The starting design was a 78-residue, four-helix minibinder set against a bacterial iron-sulfur cluster carrier protein.

Target sequence: MNTDTINEALKSIKYPGFSRDIVSFGLIKGVDFADGVATVSMAITTADPRVPTQLKADVENTLLALDGVDNTEVRVTVSTPKTPPGGSPSSGNVTGPAQQAMKGVKHIIAVASGKGGVGKSTFAVNLACAFEKLLRSESGDARVGIMDCDIYGPSVPMMMGVSSRPEVNGESLVPVENFGIKMMSMGLLIDESTPVVWRGPMVMKTIQQFAANVAWGDLDVLVVDLPPGTGDAQLSLVQTLPLDGAVIVTTPQLVAVSVARRGATMFEKVNVPLLGVAENMSYLLGKDGEQQYIFGQGGGEHTAEALETSFLGQIPLDPVIREGGDRGIPAMISYPEGNVAQSFTKMAESVMAKLK

Starting binder: MSKLQRFMANFFEKVFIESALEMGPPSGILIDLVRSFIDRVRRNPDRLLERLVAFARALDEAEERGDFDELYERFGRR

Backbone model:
């Protein structure tokens, strides 16, 4: 019996969650054998107290099974993993990292939908522009921001005509400004040659940390363009955001009610009031000003009734909205007196009235 | 490395460590793996975002399967 035999035997012991052995992980710091006693020194870094206990027992049992080993002496040094600064919300203070980062923001409004493809990001951008216009007309000064939380299809930078990399100040991202609106998006960090295909809990954790690392400063309104969907991952995101209210974006189809209800349920769980339902892509305007409901009618109004909240109104399907997205100039900026802009302005007035 | 690259490395390190802490018994090894990987990215920041995203995806996939061997093979110490 020698130390080489003991080391070889230890290779049979797997670390929990791996098929790789504790020797190849470098956990064994010393091995000795004298007078029938096998002595092993181990260093384990873990937050789970079951790991050192199980590995110690596994080592003891493995060594005692060897011929010539009468006893074991297994010495385990346990270290706690070190966490980076700026982690999760503290237990003694309800102020979380995102709430601290957004401390200077008077009103934080989520824009949500139960599914993709409803034009939510386009809606969020134009609503932010409408808030800026409204506040500037009321006081001559407007401090509005938009945060794009959609990591899969970040469209806010394109719609706002922004392609520059954000500046960094310490550990914070500095918002980029255009059209009098401060904005931040994961899309400003993404190299076009690097496809971002994420799923599962890591995506929402990334978005949560992103939201906590933006230096918004003082704002009257921050519009948060949430990722689409209402699953447990989205719920965990909205739990960390200091939201003052939510707007549900839907379409005119009557079947949209069940989809929008999932969004309402999510906000109910976090005690975020619904500010209302907005119906996007509601109708085409004909040349005579007639409204053509080619995608159905009544879904948004029925949804608002079912959710016991306000119907904020309709946004027409208008080429100027699509054109704005392609050019990087929102319809609210390009056609401030047009029918689309009037619809968003009316919605912004309704939302602000509920927040005051 | 640039200020933005330093931000991205520090940012993802926090995300990865906080996630790994929630993964039960493998968390100790995973945290060591994260730190080793991030240190290598800091020394050589070529294609930094691509490499950080690849690690993020691999960690999520490993947690979903409950099997971290492939993650360790791809990103482990050399």
């Amino acid at each position: 019996m020698n130390t080489d035999t003991i080391n070889e035997a230890l290779k049979s012991i797997k670390y929990p969650g791996f098929s790789r052995d504790i020797v190849s992980f470098g956990l064994i710091k010393g091995v000795d054998f004298a007078d029938g006693v096998a002595t092993v020194s181990m260093a384990i870094t873990t937050a789970d107290p079951r790991v050192p206990t199980q590995l110690k027992a596994d080592v003891e049992n493995t060594l005692l099974a060897l011929d010539g080993v009468d006893n074991t002496e297994v010495r385990v040094t346990v270290s706690t993993p070190k966490t980076p600064p700026g982690g999760s919300p503290s237990s003694g203070n309800v102020t979380g990292p995102a709430q601290q980062a957004m401390k200077g923001v008077k009103h934080i409004i989520a824009v949500a939908s139960g599914k993709g493809g409803v034009g939510k990001s386009t809606f969020a951008v134009n609503l932010a522009c409408a808030f800026e216009k409204l506040l500037r007309s009321e006081s001559g000064d407007a401090r509005v921001g938009i945060m794009d939380c959609d990591i899969y299809g970040p469209s806010v930078p394109m719609m706002m005509g922004v392609s520059s990399r954000p500046e960094v100040n310490g550990e914070s991202l500095v918002p980029v400004e255009n059209f009098g609106i401060k904005m931040m998006s994961m899309g400003l960090l993404i190299d076009e040659s690097t496809p971002v295909v994420w799923r599962g809990p890591m995506v929402m954790k990334t978005i949560q940390q992103f939201a906590a690392n933006v230096a918004w400063g003082d704002l009257d309104v921050l519009v948060v363009d949430l990722p689409p969907g209402t699953g447990d991952a989205q719920l965990s995101l909205v739990q960390t955001l200091p939201l003052d209210g939510a707007v549900i974006v839907t379409t005119p189809q009557l079947v949209a009610v069940s989809v929008a209800r999932r969004g309402a349920t999510m906000f109910e769980k976090v005690n975020v009031p619904l500010l209302g339902v907005a119906e996007n892509m509601s109708y085409l305007l004909g040349k005579d000003g007639e409204q053509q409901y080619i995608f159905g009618q009544g879904g948004g109004e029925h949804t608002a009734e079912a959710l016991e909240t306000s119907f904020l109104g309709q946004i027409p399907l208008d080429p100027v909205i699509r054109e704005g997205g392609d050019r990087g100039i929102p319809a609210m900026i390009s056609y401030p007196e047009g029918n689309v802009a009037q619809s968003f302005t009316k919605m912004a007035e309704s939302v602000m009235a509920k927040l005051k | 490395m640039s200020k933005l690259q330093r931000f991205m490395a520090n940012f993802f390190e926090k995300v990865f460590i906080e996630s790994a802490l929630e993964m039960g018994p493998p968390s100790g090894i995973l945290i060591d793996l994260v730190r080793s990987f991030i240190d290598r990215v800091r020394r050589n920041p070529d294609r930094l975002l691509e490499r950080l995203v690849a690690f993020a995806r691999a960690l999520d996939e490993a947690e979903e399967r409950g099997d971290f061997d492939e993650l360790y093979e791809r990103f482990g110490r050399r």

Binder helix 1 lay along the target helix bearing Met202, Thr206 and Phe210, while binder helix 3 met the neighboring target loop around Trp198. Binder helices 2 and 4 gathered around the target's Phe18. All structures and binding effects described here were computed, not measured.

## Trial 1: positions 15, 17, 53 and 68

Together, p.Val15Tyr, p.Ile17Gln, p.Val53Trp and p.Phe68Ala were predicted to be severely damaging. Originally, the two valines had rested against the target's Met202 helix and Trp198, the isoleucine against its Thr83 and Pro84, and the phenylalanine against its Phe18. The mutant could not be placed reliably, so crowding and lost nonpolar packing were only possible explanations. The starting design remained the template, the best design so far.

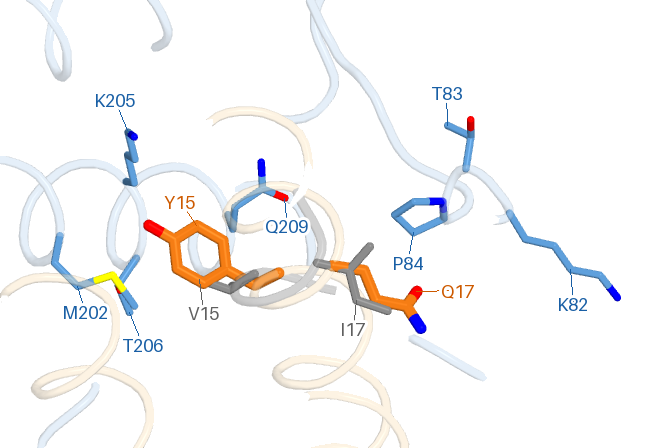
Mutations p.Val15Tyr and p.Ile17Gln, with old side chains gray, new ones orange, and target residues including Pro84 and Met202 blue. Here and below, any dashes link polar atoms that lie close in one sampled model; the text counts only contacts that most of the models share.

## Trial 2: positions 15, 28 and 35

Predicted affinity fell with p.Val15Tyr, p.Gly28Asn and p.Arg35Trp. The tyrosine kept target Met202 and Gln209 but lost Lys205 and Thr206, perhaps fitting less snugly than compact valine. Binder Asn28 gained a backbone hydrogen bond with target Thr45, while the tryptophan gave up arginine's bond to the backbone of target Lys82.

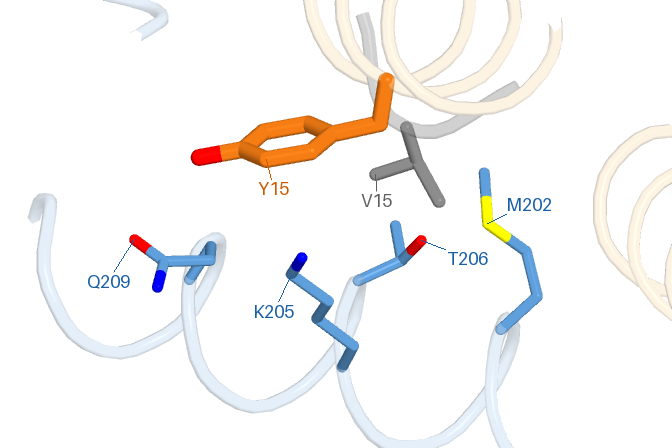
Mutation p.Val15Tyr beside target Met202, Lys205, Thr206 and Gln209.

## Trial 3: position 24

The mutation p.Gly24Pro was predicted to be tolerated, without benefit, and was not kept. This loop glycine had only grazed target Asp48, and proline found no lasting partner. Contacts gained and lost elsewhere may have balanced out.

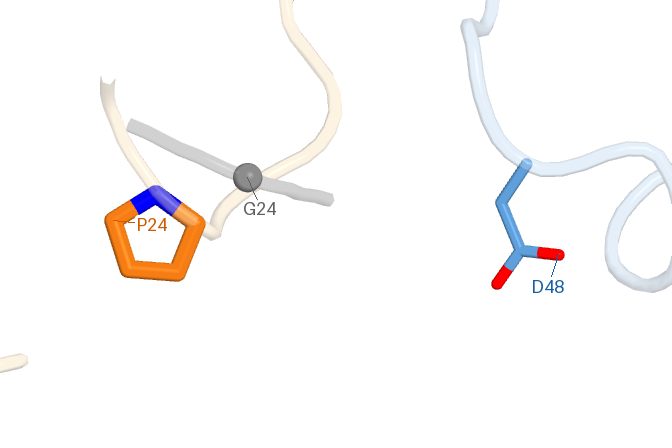
Mutation p.Gly24Pro with target Asp48.

## Trial 4: position 35

With p.Arg35Gln, predicted affinity hardly moved, and the template stood. Glutamine lost arginine's packing against target Lys82 but preserved the hydrogen bond to its backbone, suggesting that a neutral polar side chain could serve as well as a charged one.

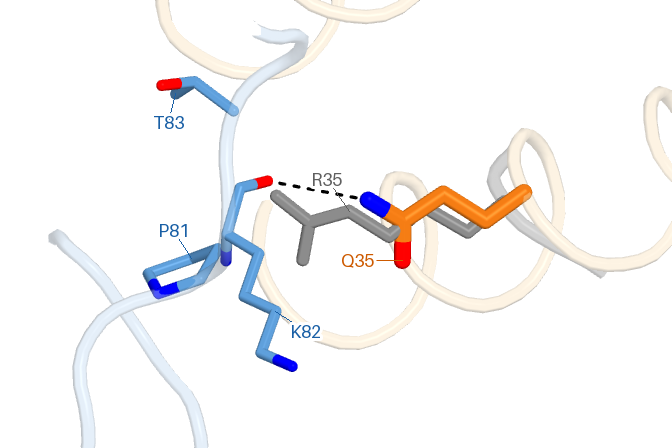
Mutation p.Arg35Gln near target Pro81, Lys82 and Thr83.

## Trial 5: position 18

The calculation favored p.Glu18Asn, which entered the template. Glutamate had touched target Gly87 and hydrogen-bonded to Gln209, whereas the shorter, neutral asparagine merely brushed target Ser88 and Gln209. Meanwhile, binder Lys14 settled against that same glutamine. The rearrangement may have helped, but the contacts did not clearly explain the gain.

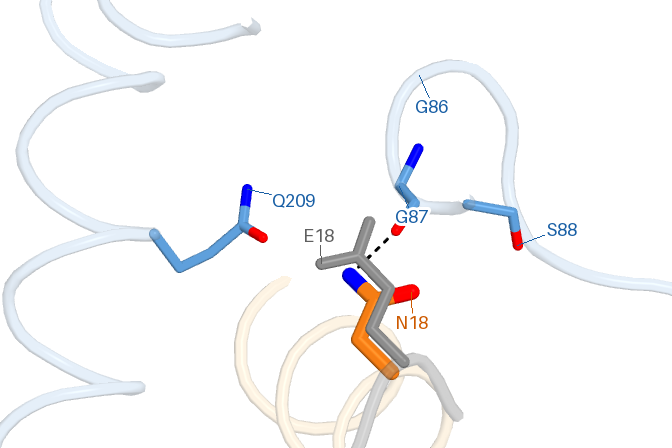
Mutation p.Glu18Asn with target Gly87, Ser88 and Gln209.

## Trial 6: positions 15, 49 and 72

The combination of p.Val15Thr, p.Leu49Asn and p.Tyr72Gln was disfavored by the calculation. Threonine, although shaped like valine, retained only target Lys205. Asparagine exchanged packing on target Ile190 and Thr194 for a hydrogen bond to the Leu189 backbone, and glutamine lost tyrosine's hold on target Phe18 and Phe25. Polar groups probably made poor substitutes for this packing.

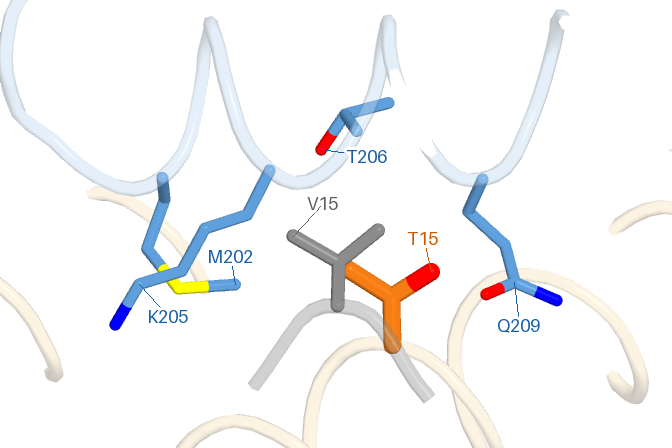
Mutation p.Val15Thr beside target Met202, Lys205, Thr206 and Gln209.

## Trial 7: positions 11, 19, 26 and 60

Introducing p.Phe11Leu, p.Ser19Ala, p.Pro26Ser and p.Asp60Leu lowered predicted affinity. The smaller residues at binder positions 11 and 19 lost target Thr206 and Met202, respectively. Binder Leu60, with no polar side-chain atoms, could not reproduce aspartate's hydrogen bonds to target Trp198 and the Met202 backbone. A new bond from binder Ser26 to the backbone of target Pro16 apparently did not compensate.

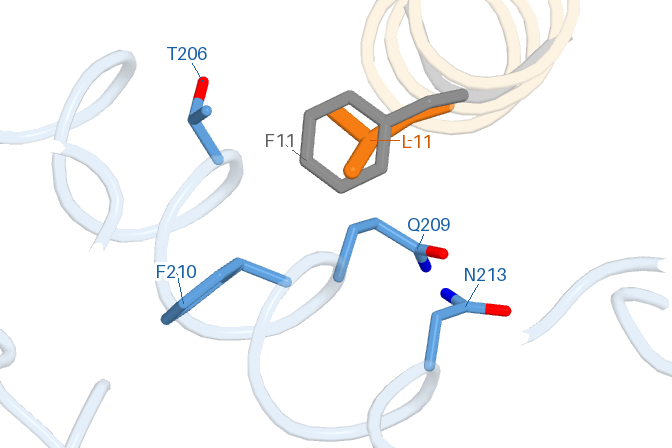
Mutation p.Phe11Leu among target Thr206, Gln209, Phe210 and Asn213.

## Trial 8: position 8

The calculation was indifferent to p.Met8Phe, so methionine stayed. Both side chains leaned on target Leu189, which seemed to accept either a flexible or an aromatic hydrophobic partner.

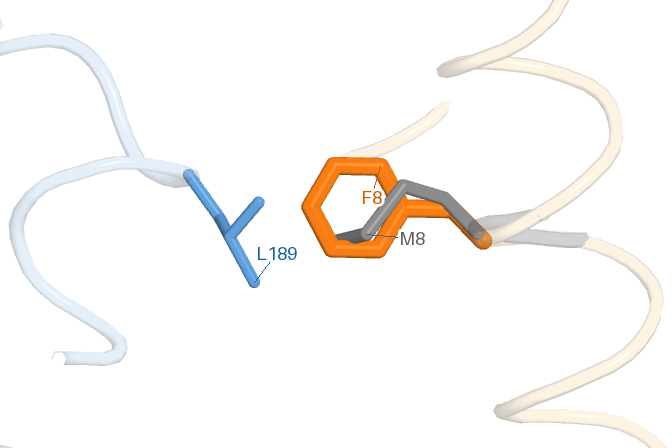
Mutation p.Met8Phe next to target Leu189.

## Trial 9: positions 12, 19 and 57

Predicted affinity rose with p.Phe12Trp, p.Ser19Phe and p.Arg57Gln, and all three were carried forward. The larger tryptophan ring kept target Thr206 and reached Ile190 and Trp198. Binder Phe19 covered target Pro201 and Met202, where serine had met Met202 and Lys205. Glutamine preserved arginine's contact with target Trp198 and added a hydrogen bond to the Val197 backbone. Broader nonpolar coverage and the new bond were both plausible contributors.

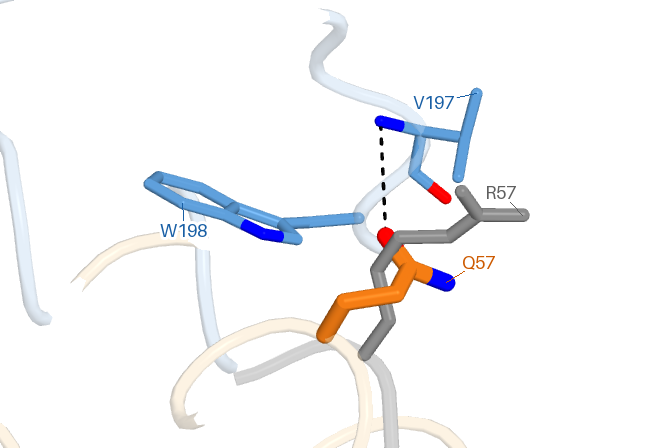
Mutation p.Arg57Gln with target Val197 and Trp198.

## Trial 10: positions 18, 19 and 49

The set p.Asn18Gln, p.Phe19Ser and p.Leu49Gln was predicted to be damaging. Binder position 18 stayed marginal, and Gln49 gained a hydrogen bond to the backbone of target Leu189. Restoring serine removed the ring from target Pro201 and Met202, the likeliest cause, although it was not tested alone.

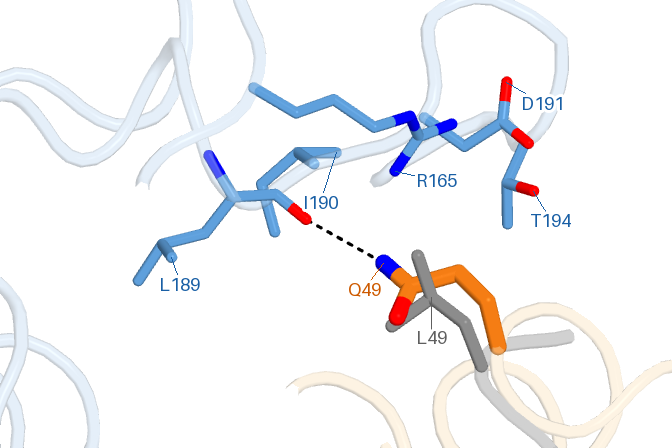
Mutation p.Leu49Gln near target Arg165, Leu189 and Ile190.

## Trial 11: positions 49, 68 and 73

Predicted affinity held about level after p.Leu49Asp, p.Phe68Ile and p.Glu73Trp, and none was adopted. Aspartate formed a salt bridge with target Arg165, isoleucine maintained the hydrophobic contact with target Phe18, and tryptophan only skimmed target Arg20. Losses elsewhere, including binder Ile29's contact with target Phe18, may have offset the new charge pair.

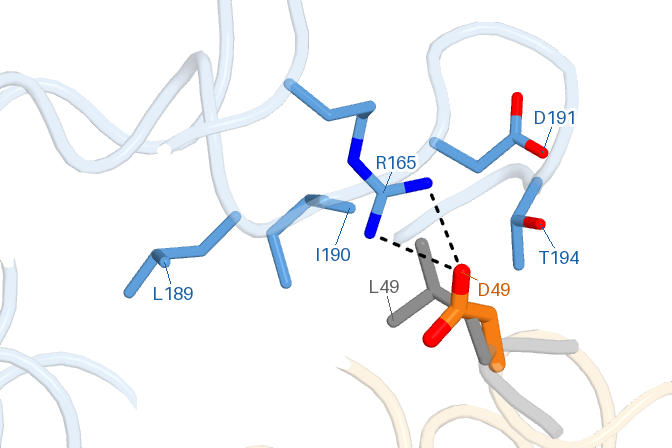
Mutation p.Leu49Asp near target Arg165, Leu189 and Ile190.

## Trial 12: positions 21, 60 and 64

The calculation disfavored p.Leu21Ala, p.Asp60Leu and p.Glu64Ala. Binder Leu21 had little contact to lose, but both acids had engaged target Arg199, aspartate through a hydrogen bond to its backbone and glutamate through a salt bridge. Both interactions vanished, suggesting that this positively charged spot preferred acidic partners.

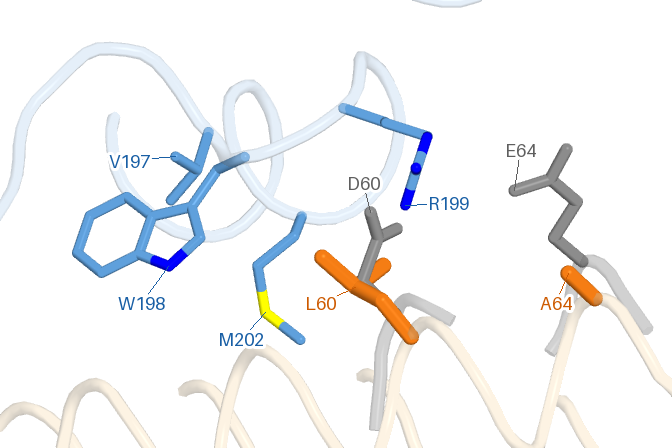
Mutations p.Asp60Leu and p.Glu64Ala beside target Trp198, Arg199 and Met202.

## Trial 13: positions 3, 11 and 69

With p.Lys3Ile, p.Phe11Gln and p.Asp69Thr, predicted affinity fell sharply. The binder shifted on the target. Isoleucine gained packing on target Val168, and glutamine hydrogen-bonded to target Gln209 and Asn213 but lost Thr206. Threonine traded aspartate's bonds to target Ser19 for a backbone bond with Gly17. Disturbing an aromatic anchor and a polar one together may have unseated the binder despite the new bonds.

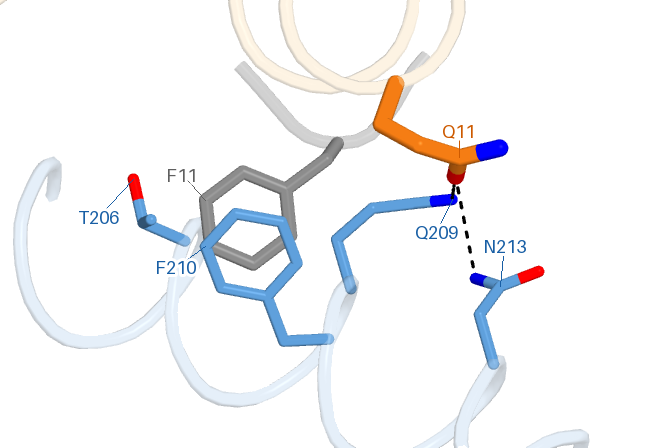
Mutation p.Phe11Gln among target Thr206, Gln209, Phe210 and Asn213.

## Trial 14: positions 7, 14, 56 and 57

Combining p.Phe7Gly, p.Lys14Ser, p.Ala56Phe and p.Gln57Tyr was strongly disfavored by the calculation. Binder Phe7 had spanned a target patch including Val168 and Leu173, and binder Lys14 had formed a salt bridge with target Glu171. The other two mutations put bulky rings at positions adjoining target Trp198. Lost anchors, crowding or glycine's tendency to loosen helices could all have mattered, but no dependable complex emerged to inspect.

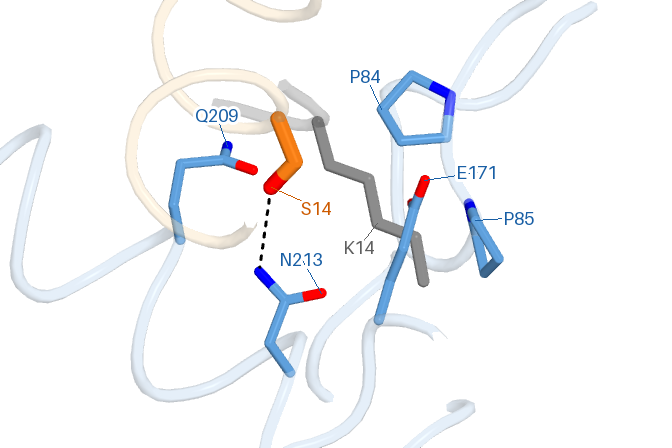
Mutation p.Lys14Ser with target Pro84, Glu171 and Gln209.

## Trial 15: positions 19, 27, 32 and 53

The mutations p.Phe19Tyr, p.Ser27Ala, p.Asp32Pro and p.Val53Met were predicted to be roughly neutral together, leaving the template unchanged. Tyrosine kept the ring contacts and hydrogen-bonded to target Arg199, while methionine added target Ile190 to valine's partners, Thr194 and Trp198. Alanine and proline, at the fringe, made no stable contact. Packing lost by binder Pro26 and Gln57 possibly canceled the gains.

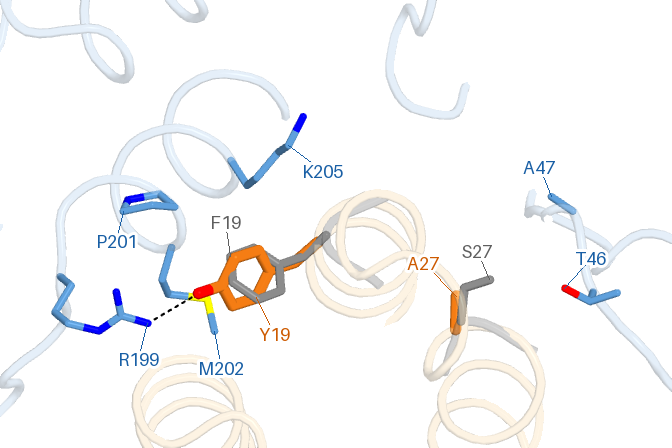
Mutations p.Phe19Tyr and p.Ser27Ala with target Thr46, Arg199, Pro201 and Met202.

## Trial 16: positions 22, 26, 27 and 53

The group p.Glu22Asp, p.Pro26Val, p.Ser27Ala and p.Val53Met was predicted to be advantageous and joined the template. Aspartate preserved the salt bridge to target Lys205, valine stayed on target Phe18, and the long, flexible methionine again reached target Ile190. Alanine had no steady partner. Because the mutations at 27 and 53 had also appeared in the preceding neutral trial, the benefit seemed to depend on what accompanied them.

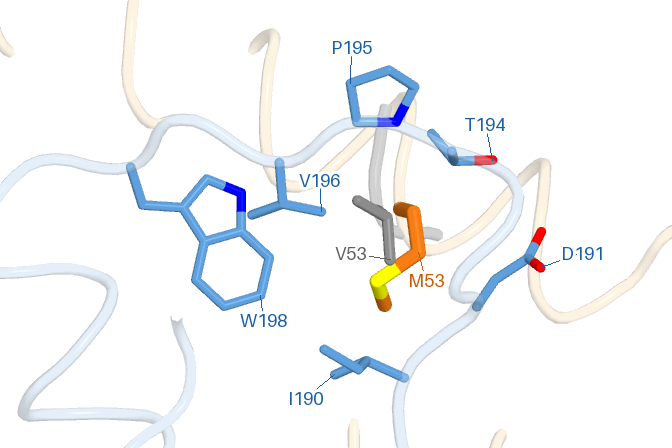
Mutation p.Val53Met beside target Ile190, Thr194 and Trp198.

## What the predictions favored

The design from trial 16 was the overall best, with predicted affinity far above the start. It carried p.Phe12Trp, p.Glu18Asn, p.Ser19Phe, p.Glu22Asp, p.Pro26Val, p.Ser27Ala, p.Val53Met and p.Arg57Gln.

Final binder: MSKLQRFMANFWEKVFINFALDMGPVAGILIDLVRSFIDRVRRNPDRLLERLMAFAQALDEAEERGDFDELYERFGRR

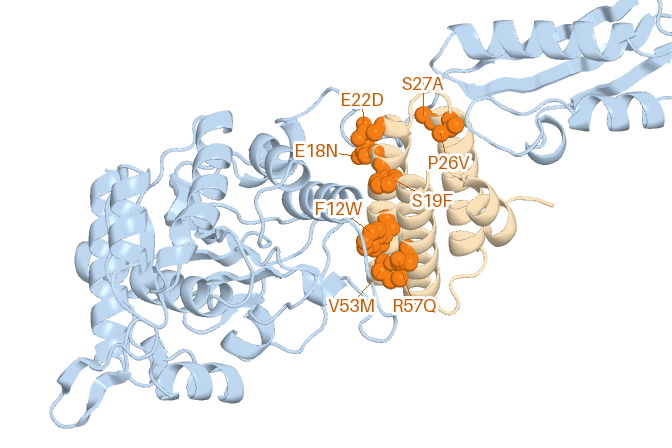
The final complex, with the target pale blue, the binder pale orange, and side chains differing from the start as orange spheres.

Most mutations came in groups, so individual preferences remained inferences. The predictions favored an aromatic face on binder helix 1: Phe7 against target Val168 and Leu173, Phe11 against target Phe210, Trp12 against target Trp198, and a ring at 19 over target Pro201 and Met202, with compact Val15 among them. Hydrophobic binder residues also suited position 8, by target Leu189, position 53, by target Ile190, and positions 26, 29 and 68, around target Phe18.

Around this packing, favored designs paired binder Lys14 with target Glu171, an acid at 22 with target Lys205, and acids at 60 and 64 with target Arg199. Binder Gln57 and Asp69 supplied hydrogen bonds to target Val197 and Ser19, respectively. The predictions argued against combinations that stripped the rings from helix 1, put tyrosine or threonine at binder position 15, removed the acids facing target Arg199, or sacrificed nonpolar packing merely to gain a hydrogen bond.